A tryptophan, the only one in the binding site, lies in a strand of the target, a rhodanese domain-containing protein. The surrounding surface is built mostly from strands and loops and is rich in aliphatic side chains. The binder is a miniprotein of 77 residues. All structures and outcomes described here are computed, and none has been tested by experiment.

Target sequence: MAFVLGSGLTGADWDFGHEGASIVGLWRFKFLSEGNLTSAGIPDGAVLDQGYSAWHSDGTEIMNSGRDPLTGSFCLGAWKQTGRSSFKLSHYAMNWSGLTVDAKGNVILDPKTKQPLNVLIGPSNISENVTVDGDRDSFQGTFTIENYDPLGKVLIRLTGKVTAVRLTADSPGFVQ

Starting binder sequence: MSEEEREILEEAKEVGERLAKELGYDKVSVYLQDKEFVREVLKRYGLDYDSENARFVTITLVKDGRSYPVLVVLERS

Here is the predicted structure of the unmutated complex.
Amino acid sequence: MAFVLGSGLTGADWDFGHEGASIVGLWRFKFLSEGNLTSAGIPDGAVLDQGYSAWHSDGTEIMNSGRDPLTGSFCLGAWKQTGRSSFKLSHYAMNWSGLTVDAKGNVILDPKTKQPLNVLIGPSNISENVTVDGDRDSFQGTFTIENYDPLGKVLIRLTGKVTAVRLTADSPGFVQ
Amino acid sequence: MSEEEREILEEAKEVGERLAKELGYDKVSVYLQDKEFVREVLKRYGLDYDSENARFVTITLVKDGRSYPVLVVLERS
């Protein structure tokens, strides 16, 4: 019973080094909503985001999110191993308004540039707890997204499931 | 949540539902922004809203793996 849960696991049991960890590599991911119907009107199973993430052997992560780039589609994180095939990510972005409108729905323009006004709203965090499958070509787990105001008040919390498939140099150009 | 906050979010949701219909999105979620921060930023752009009456809400338009935040500026009488 080398891996008794919660029993003072040593770093040696989980110390594969970041380079050898099964999570390292490039992934095609999706976030699926779960538990957000009451708070936000979002039914379970709705795809909240999708894109690509690269988990690096130095313990960092980069995500290319499917959000409009003007709203903050670039995200950075740090991960650690939490079990033989399990990992935790804490992942950050800056959230921007993108489109700004008045009460009638008219677009508000930046007076100087005459482009749609784009205002920094605040930081956000996505936390993930994931498990990589035995053949190392997919992972699944849970996520929580929190968007904050500039003082750290949680403006919205969204939860759900994350799934991902590994990408390699031999992967097809289009992956679902 | 205060009664004022509830009314503001409902007004913003109505704006968002109108936009979602026009743009072909299915759902709208809403959340209130820090008015002091947003007002200060907008003022630097030359948009000087009344601190007593202006409120700022982010709506999110959602469709099939796409989400688009929109900042709504609401002025109260």
């Amino acid at each position: 019973m080398a891996f008794v849960l919660g029993s003072g696991l040593t770093g040696a049991d989980w110390d594969f080094g970041h380079e050898g960890a099964s999570i390292v590599g490039l992934w095609r991911f999706k976030f699926l909503s779960e538990g957000n119907l009451t708070s936000a009107g979002i039914p379970d199973g709705a795809v909240l985001d999708q894109g690509y993430s690269a988990w690096h052997s130095d313990g960092t992560e980069i995500m290319n999110s499917g959000r409009d780039p003007l709203t903050g589609s670039f995200c950075l994180g740090a991960w650690k191993q939490t079990g033989r095939s399990s990992f935790k990510l804490s992942h950050y972005a800056m959230n921007w308004s993108g489109l700004t409108v008045d009460a009638k729905g008219n677009v508000i323009l930046d007076p100087k540039t005459k482009q749609p006004l784009n205002v920094l709203i605040g930081p956000s965090n996505i936390s993930e707890n994931v498990t990589v499958d035995g053949d190392r070509d997919s992972f699944q787990g849970t996520f929580t997204i929190e968007n904050y105001d500039p003082l750290g008040k949680v403006l919205i919390r969204l939860t759900g499931k994350v799934t991902a498939v590994r990408l390699t140099a031999d992967s097809p150009g289009f992956v679902q | 949540m205060s009664e004022e906050e509830r009314e503001i979010l409902e007004e913003a949701k109505e704006v968002g539902e109108r936009l979602a219909k026009e743009l072909g999105y299915d759902k709208v979620s809403v959340y209130l922004q820090d008015k002091e921060f947003v007002r200060e930023v907008l003022k630097r752009y030359g948009l000087d809203y009344d601190s007593e009456n202006a409120r700022f809400v982010t709506i999110t338009l959602v469709k099939d793996g796409r989400s688009y935040p929109v900042l709504v500026v609401l002025e109260r009488s």

In the starting model, the binder's third strand pairs with the target backbone from Leu99 to Ala103. The binder's first helix rests on target Val101 and Ala103, and its second helix covers target Leu117 and Val119 to Ile121. Each design is made from, and compared with, the best one so far, called the template.

## Design 1: Ser67Glu

With Ser67Glu, the binder likely ranks below the template. Ser67, in the binder's third strand, only grazes target Leu48 and Arg67. The longer glutamate rests against Leu48 but forms no salt bridge with the arginine. Binder Leu47 gains contact with target Leu117, while binder Ser29 leaves target Ala40 and binder Gly65 loses its backbone hydrogen bond to target Val47. An unpaired charge beside a leucine, together with that lost bond, may account for the decline.

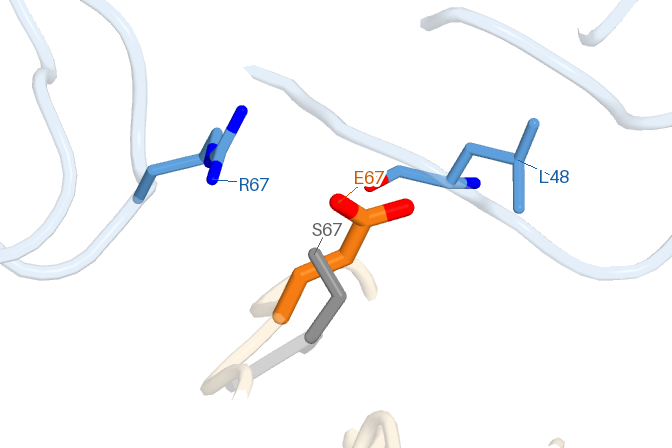
Ser67Glu beside target Leu48 and Arg67, with the old side chain in gray, the new one in orange and target residues in blue. Here and below, any dashes link polar atoms that lie close in one sampled model; some don't hold up in repeat predictions, and the text doesn't count them.

## Design 2: Gly65Ile

Gly65Ile in the binder, when compared with the template, produces much looser predicted binding. Gly65 sits in the loop before the third strand, where it makes the backbone bond to target Val47. The variant cannot be placed reliably on the target. Glycine takes little room and adopts backbone angles that other residues resist, and either property could matter here.

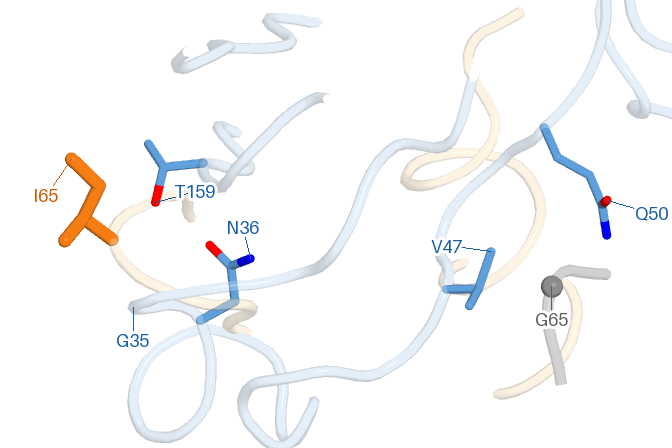
Gly65Ile overlaid on the template's pose, near target Gly35, Asn36, Val47, Gln50 and Thr159.

## Design 3: Asp50Ser

With Asp50Ser assessed, the binder is predicted to underperform the template by a wide margin. Binder Asp50 lies in a loop and has no lasting contact with the target, yet the serine variant yields no dependable complex. The contacts do not explain this, although the aspartate might help shape the binder's own loop.

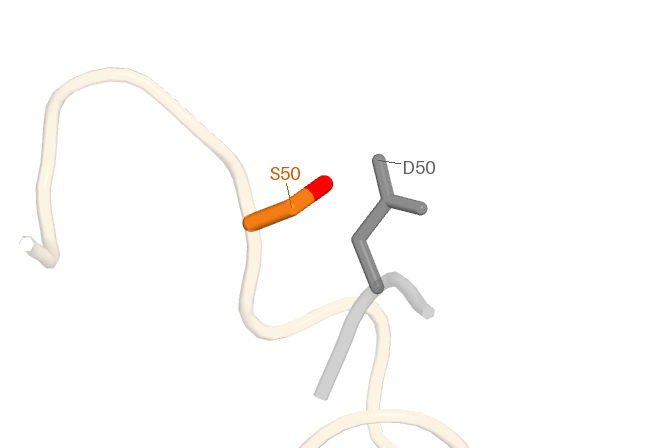
Asp50Ser overlaid on the template's pose, with no target residue near enough to be drawn.

## Design 4: Gly65Ile and Leu71Phe

Evaluated with both Gly65Ile and Leu71Phe, the binder is expected to bind far more weakly than the template. Leu71, central to the binder's third strand, forms backbone hydrogen bonds with target Leu99 and Val101 and lays its side chain against Ser97 and Thr100. The variant's placement is too uncertain to show new contacts. A rigid ring could crowd this pairing, but Gly65Ile alone is already very damaging, so the effect of the phenylalanine is unknown.

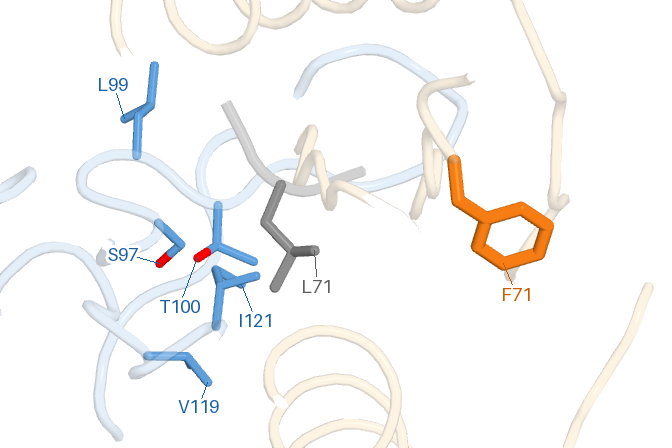
Leu71Phe overlaid on the template's pose, among target Ser97, Leu99, Thr100, Val119 and Ile121.

## Design 5: Leu32Phe

The modelled interaction between the target and the Leu32Phe variant suffers badly. Leu32, in the binder's first strand, just reaches target Leu155. Phenylalanine does not firm up this contact, and no convincing binding arrangement emerges. The larger ring may disturb either the interface or the binder's own packing.

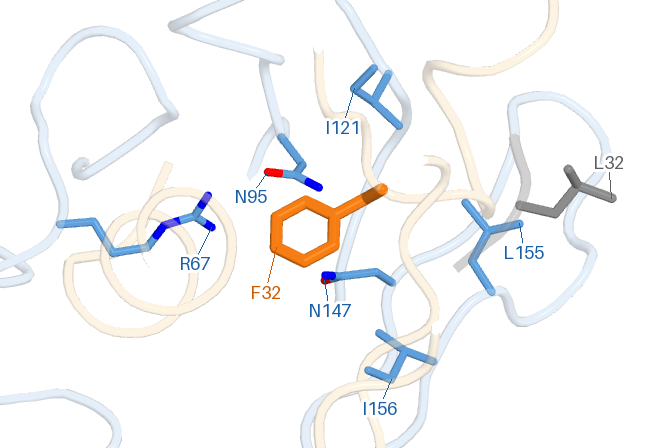
Leu32Phe overlaid on the template's pose, near target Arg67, Asn95, Ile121, Asn147, Leu155 and Ile156.

## Design 6: Leu19Val and Ser67Pro

Leu19Val with Ser67Pro is predicted to bring a large loss. Leu19, in the binder's first helix, leans on target Val101, while binder Ser67 lies at the fringe of target Leu48 and Arg67. The variant finds no trustworthy position on the target. Valine is shorter than leucine and less suited to a helix, and proline removes a backbone hydrogen bond donor from a strand, so either could be responsible.

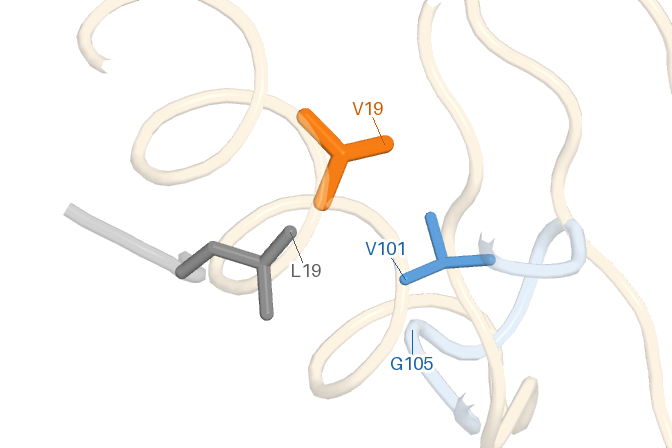
Leu19Val overlaid on the template's pose, beside target Val101 and Gly105.

## Design 7: Glu11Gln

With Glu11Gln, the binder likely ranks above the template. Glu11, in the binder's first helix, brushes target Ala103, whereas the uncharged glutamine keeps no regular contact. Elsewhere, binder Arg18 and Ser29 gain hydrogen bonds to the backbones of target Lys104 and Ala40, respectively, and binder Tyr68 meets target Gly98. Binder Phe37 and Val41 lose their respective contacts with target Ile121 and Val119. The benefit therefore seems indirect, perhaps a small resettling of the binder. This design becomes the template.

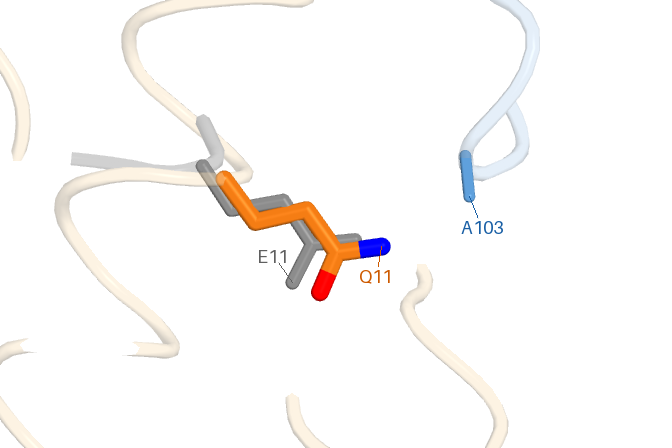
Glu11Gln beside target Ala103.

## Design 8: Leu47Met and Gly65Val

Leu47Met and Gly65Val together produce much looser predicted binding than the template. Binder Leu47, in the loop after the second helix, rests on target Pro111, and binder Gly65 supplies the bond to target Val47. No reliable complex is obtained. Valine branches next to the backbone as isoleucine does, which makes it the likelier cause, but the methionine is not tested separately.

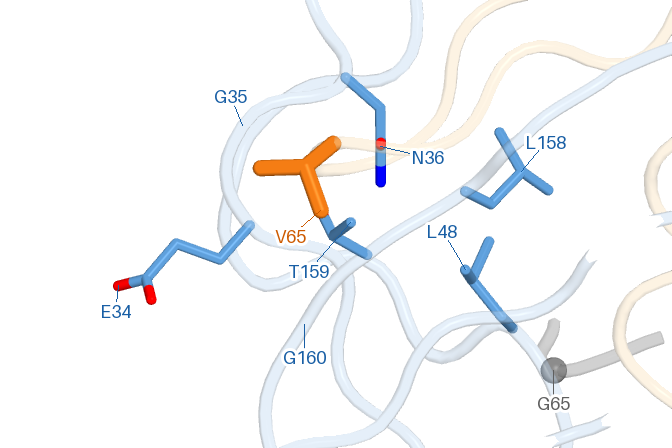
Gly65Val overlaid on the template's pose, near target Glu34, Gly35, Asn36, Leu48, Leu158 and Thr159.

## Design 9: Leu19Phe

With Leu19Phe assessed, the binder is expected to fall far short of the template. The leucine's contact with target Val101 has no clear replacement, because the variant's position is uncertain. Both a smaller residue (in a double substitution) and a larger one have now fared poorly here, suggesting that leucine's shape suits the space between the binder's helix and the target's strand.

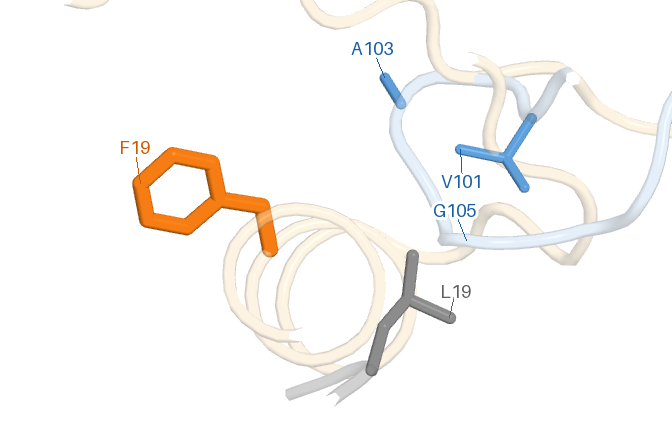
Leu19Phe overlaid on the template's pose, near target Val101, Ala103 and Gly105.

## Design 10: Gly65Ser

Evaluated with Gly65Ser, the binder is predicted to bind far more weakly than the template. Even this small polar side chain leaves the loop that bonds to target Val47 without a credible placement. Since serine fares as poorly as isoleucine, the position probably needs glycine's backbone freedom or has no room for any side chain.

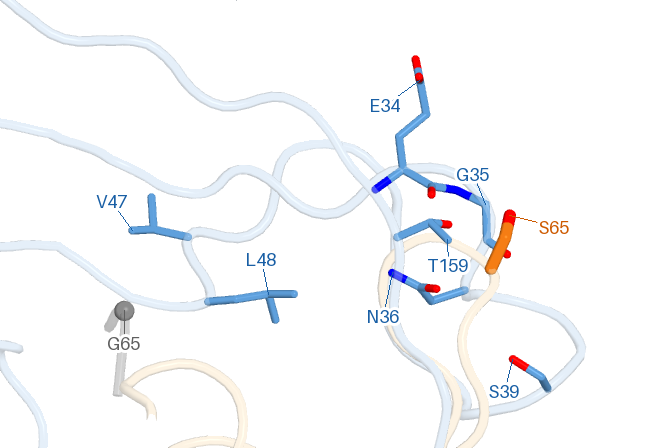
Gly65Ser overlaid on the template's pose, near target Gly35, Asn36, Ser39, Val47, Leu48 and Thr159.

## Design 11: Val70Phe

The computed interaction between the target and the Val70Phe variant suffers. Val70, in the binder's third strand, touches both target Leu99 and Val101, but phenylalanine keeps only Leu99. Binder Leu19 also leaves Val101, binder Ser29 loses its bond to target Ala40, and binder Tyr68 parts from target Thr71. A new salt bridge from binder Asp34 to target Lys153 and new contacts from binder Phe37 to target Ile121 and Asp149 do not compensate. Compact valine appears to fit this aliphatic patch better.

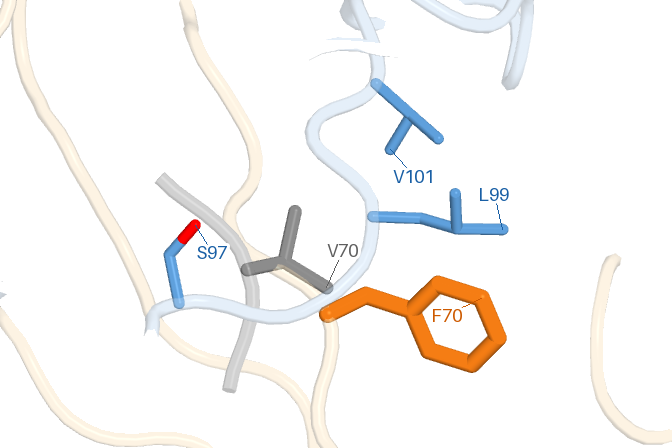
Val70Phe beside target Ser97, Leu99 and Val101.

## Design 12: Asp64Phe

For Asp64Phe, the computed verdict is a large loss. Binder Asp64, next to Gly65, makes only glancing contact with target Val47, and the variant has no well-defined place on the target. Aspartate often stabilizes turns, so a bulky ring may distort this loop or crowd the target.

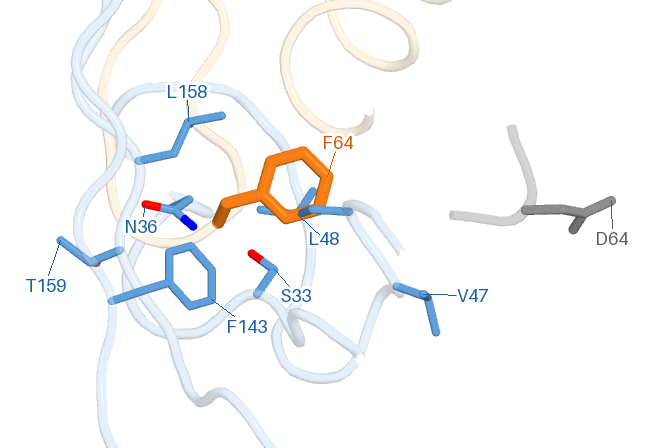
Asp64Phe overlaid on the template's pose, near target Asn36, Val47, Leu48, Phe143, Leu158 and Thr159.

## Design 13: Pro69Thr

With Pro69Thr, the binder likely ranks far above the template. Pro69, in the binder's third strand, lies against target Thr71, whereas threonine hydrogen bonds to the backbone of target Ser97. Threonine favors strands and brings both a hydroxyl and the backbone NH that proline lacks, which plausibly improves the pairing. Binder Tyr31 also gains a hydrogen bond to target Asn147, and binder Ser29 and Phe37 reach target Ile42 and Ile121, respectively. Binder Leu19 loses target Val101, and binder Tyr68 loses target Thr71 and Gly98. This design becomes the template.

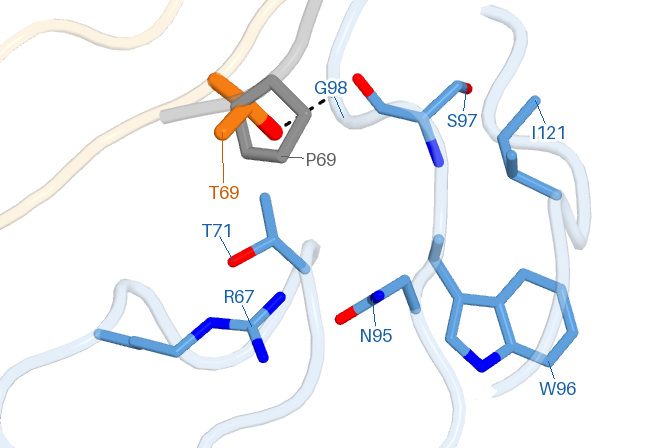
Pro69Thr among target Arg67, Thr71, Asn95, Trp96, Ser97, Gly98 and Ile121.

## Design 14: Val15Asn

Val15Asn in the binder produces much looser predicted binding than the template. Val15, in the first helix, covers target Ala103, and asparagine does not maintain that contact. Binder Ser67 and Thr69 gain hydrogen bonds to target Asp68, but binder Tyr68 no longer lies against it, and binder Ser29 loses its hold on target Ala40. A polar amide is probably a poor partner for the alanine's methyl group and may also weaken the helix.

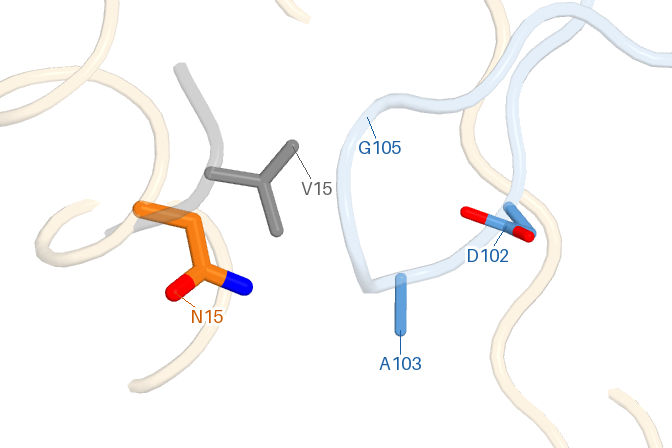
Val15Asn near target Asp102, Ala103 and Gly105.

## Design 15: Gln11Glu and Thr58Val

With Gln11Glu and Thr58Val assessed together, the binder is predicted to outperform the template. The restored Glu11 again brushes target Ala103. Thr58, in the binder's second strand, has no persistent target contact, but valine, with a methyl in place of the hydroxyl, meets target Ile121. Binder Gln33 gains hydrogen bonds to the backbones of target Ile121 and Tyr148, and binder Asp34 reaches target Pro150. Binder Ser29 leaves target Ala40, and binder Tyr31 loses its bond to target Asn147. The new nonpolar contact is a plausible cause, though neither substitution is isolated on this template. Both are kept.

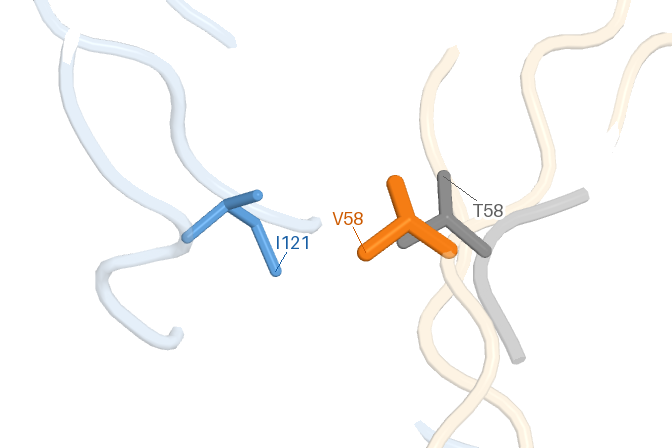
Thr58Val beside target Ile121.

## The resulting binder

Design 15 is the best overall and is predicted to bind far better than the starting design, with a confidently modelled interface. It differs from the start only by Thr58Val and Pro69Thr.

Final binder sequence: MSEEEREILEEAKEVGERLAKELGYDKVSVYLQDKEFVREVLKRYGLDYDSENARFVVITLVKDGRSYTVLVVLERS

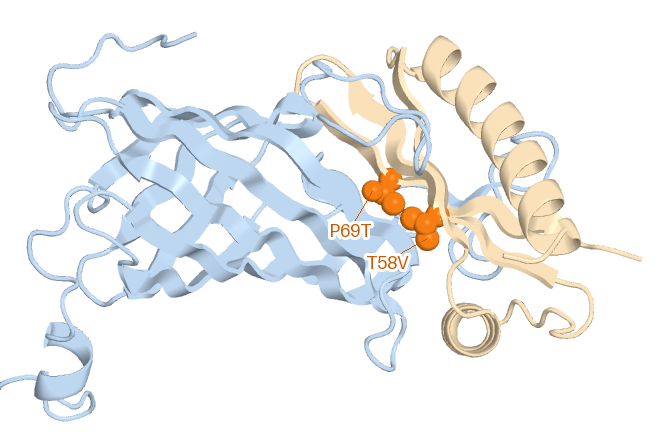
The final complex, with the target in pale blue, the binder in pale orange and the side chains that differ from the start as orange spheres.

The predictions favor a binder whose third strand pairs with the target backbone from Gly98 to Ala103, with threonine rather than proline at binder position 69 and compact valine at 70. They favor aliphatic side chains around this pairing: binder Val15 on target Ala103, Leu19 on target Val101 and, more tentatively, Val58 on target Ile121. Binder Tyr31, Phe37 and Tyr45 cover the flanking surface around target Leu155, Leu120 and Leu117, although none is varied here. The loop facing target Val47 does best with Asp64 and Gly65, and binder Asp50 is best retained despite lying away from the target. The predictions disfavor any tested replacement of binder Gly65, asparagine at 15, glutamate at 67, and phenylalanine at 19, 32, 64 or 70.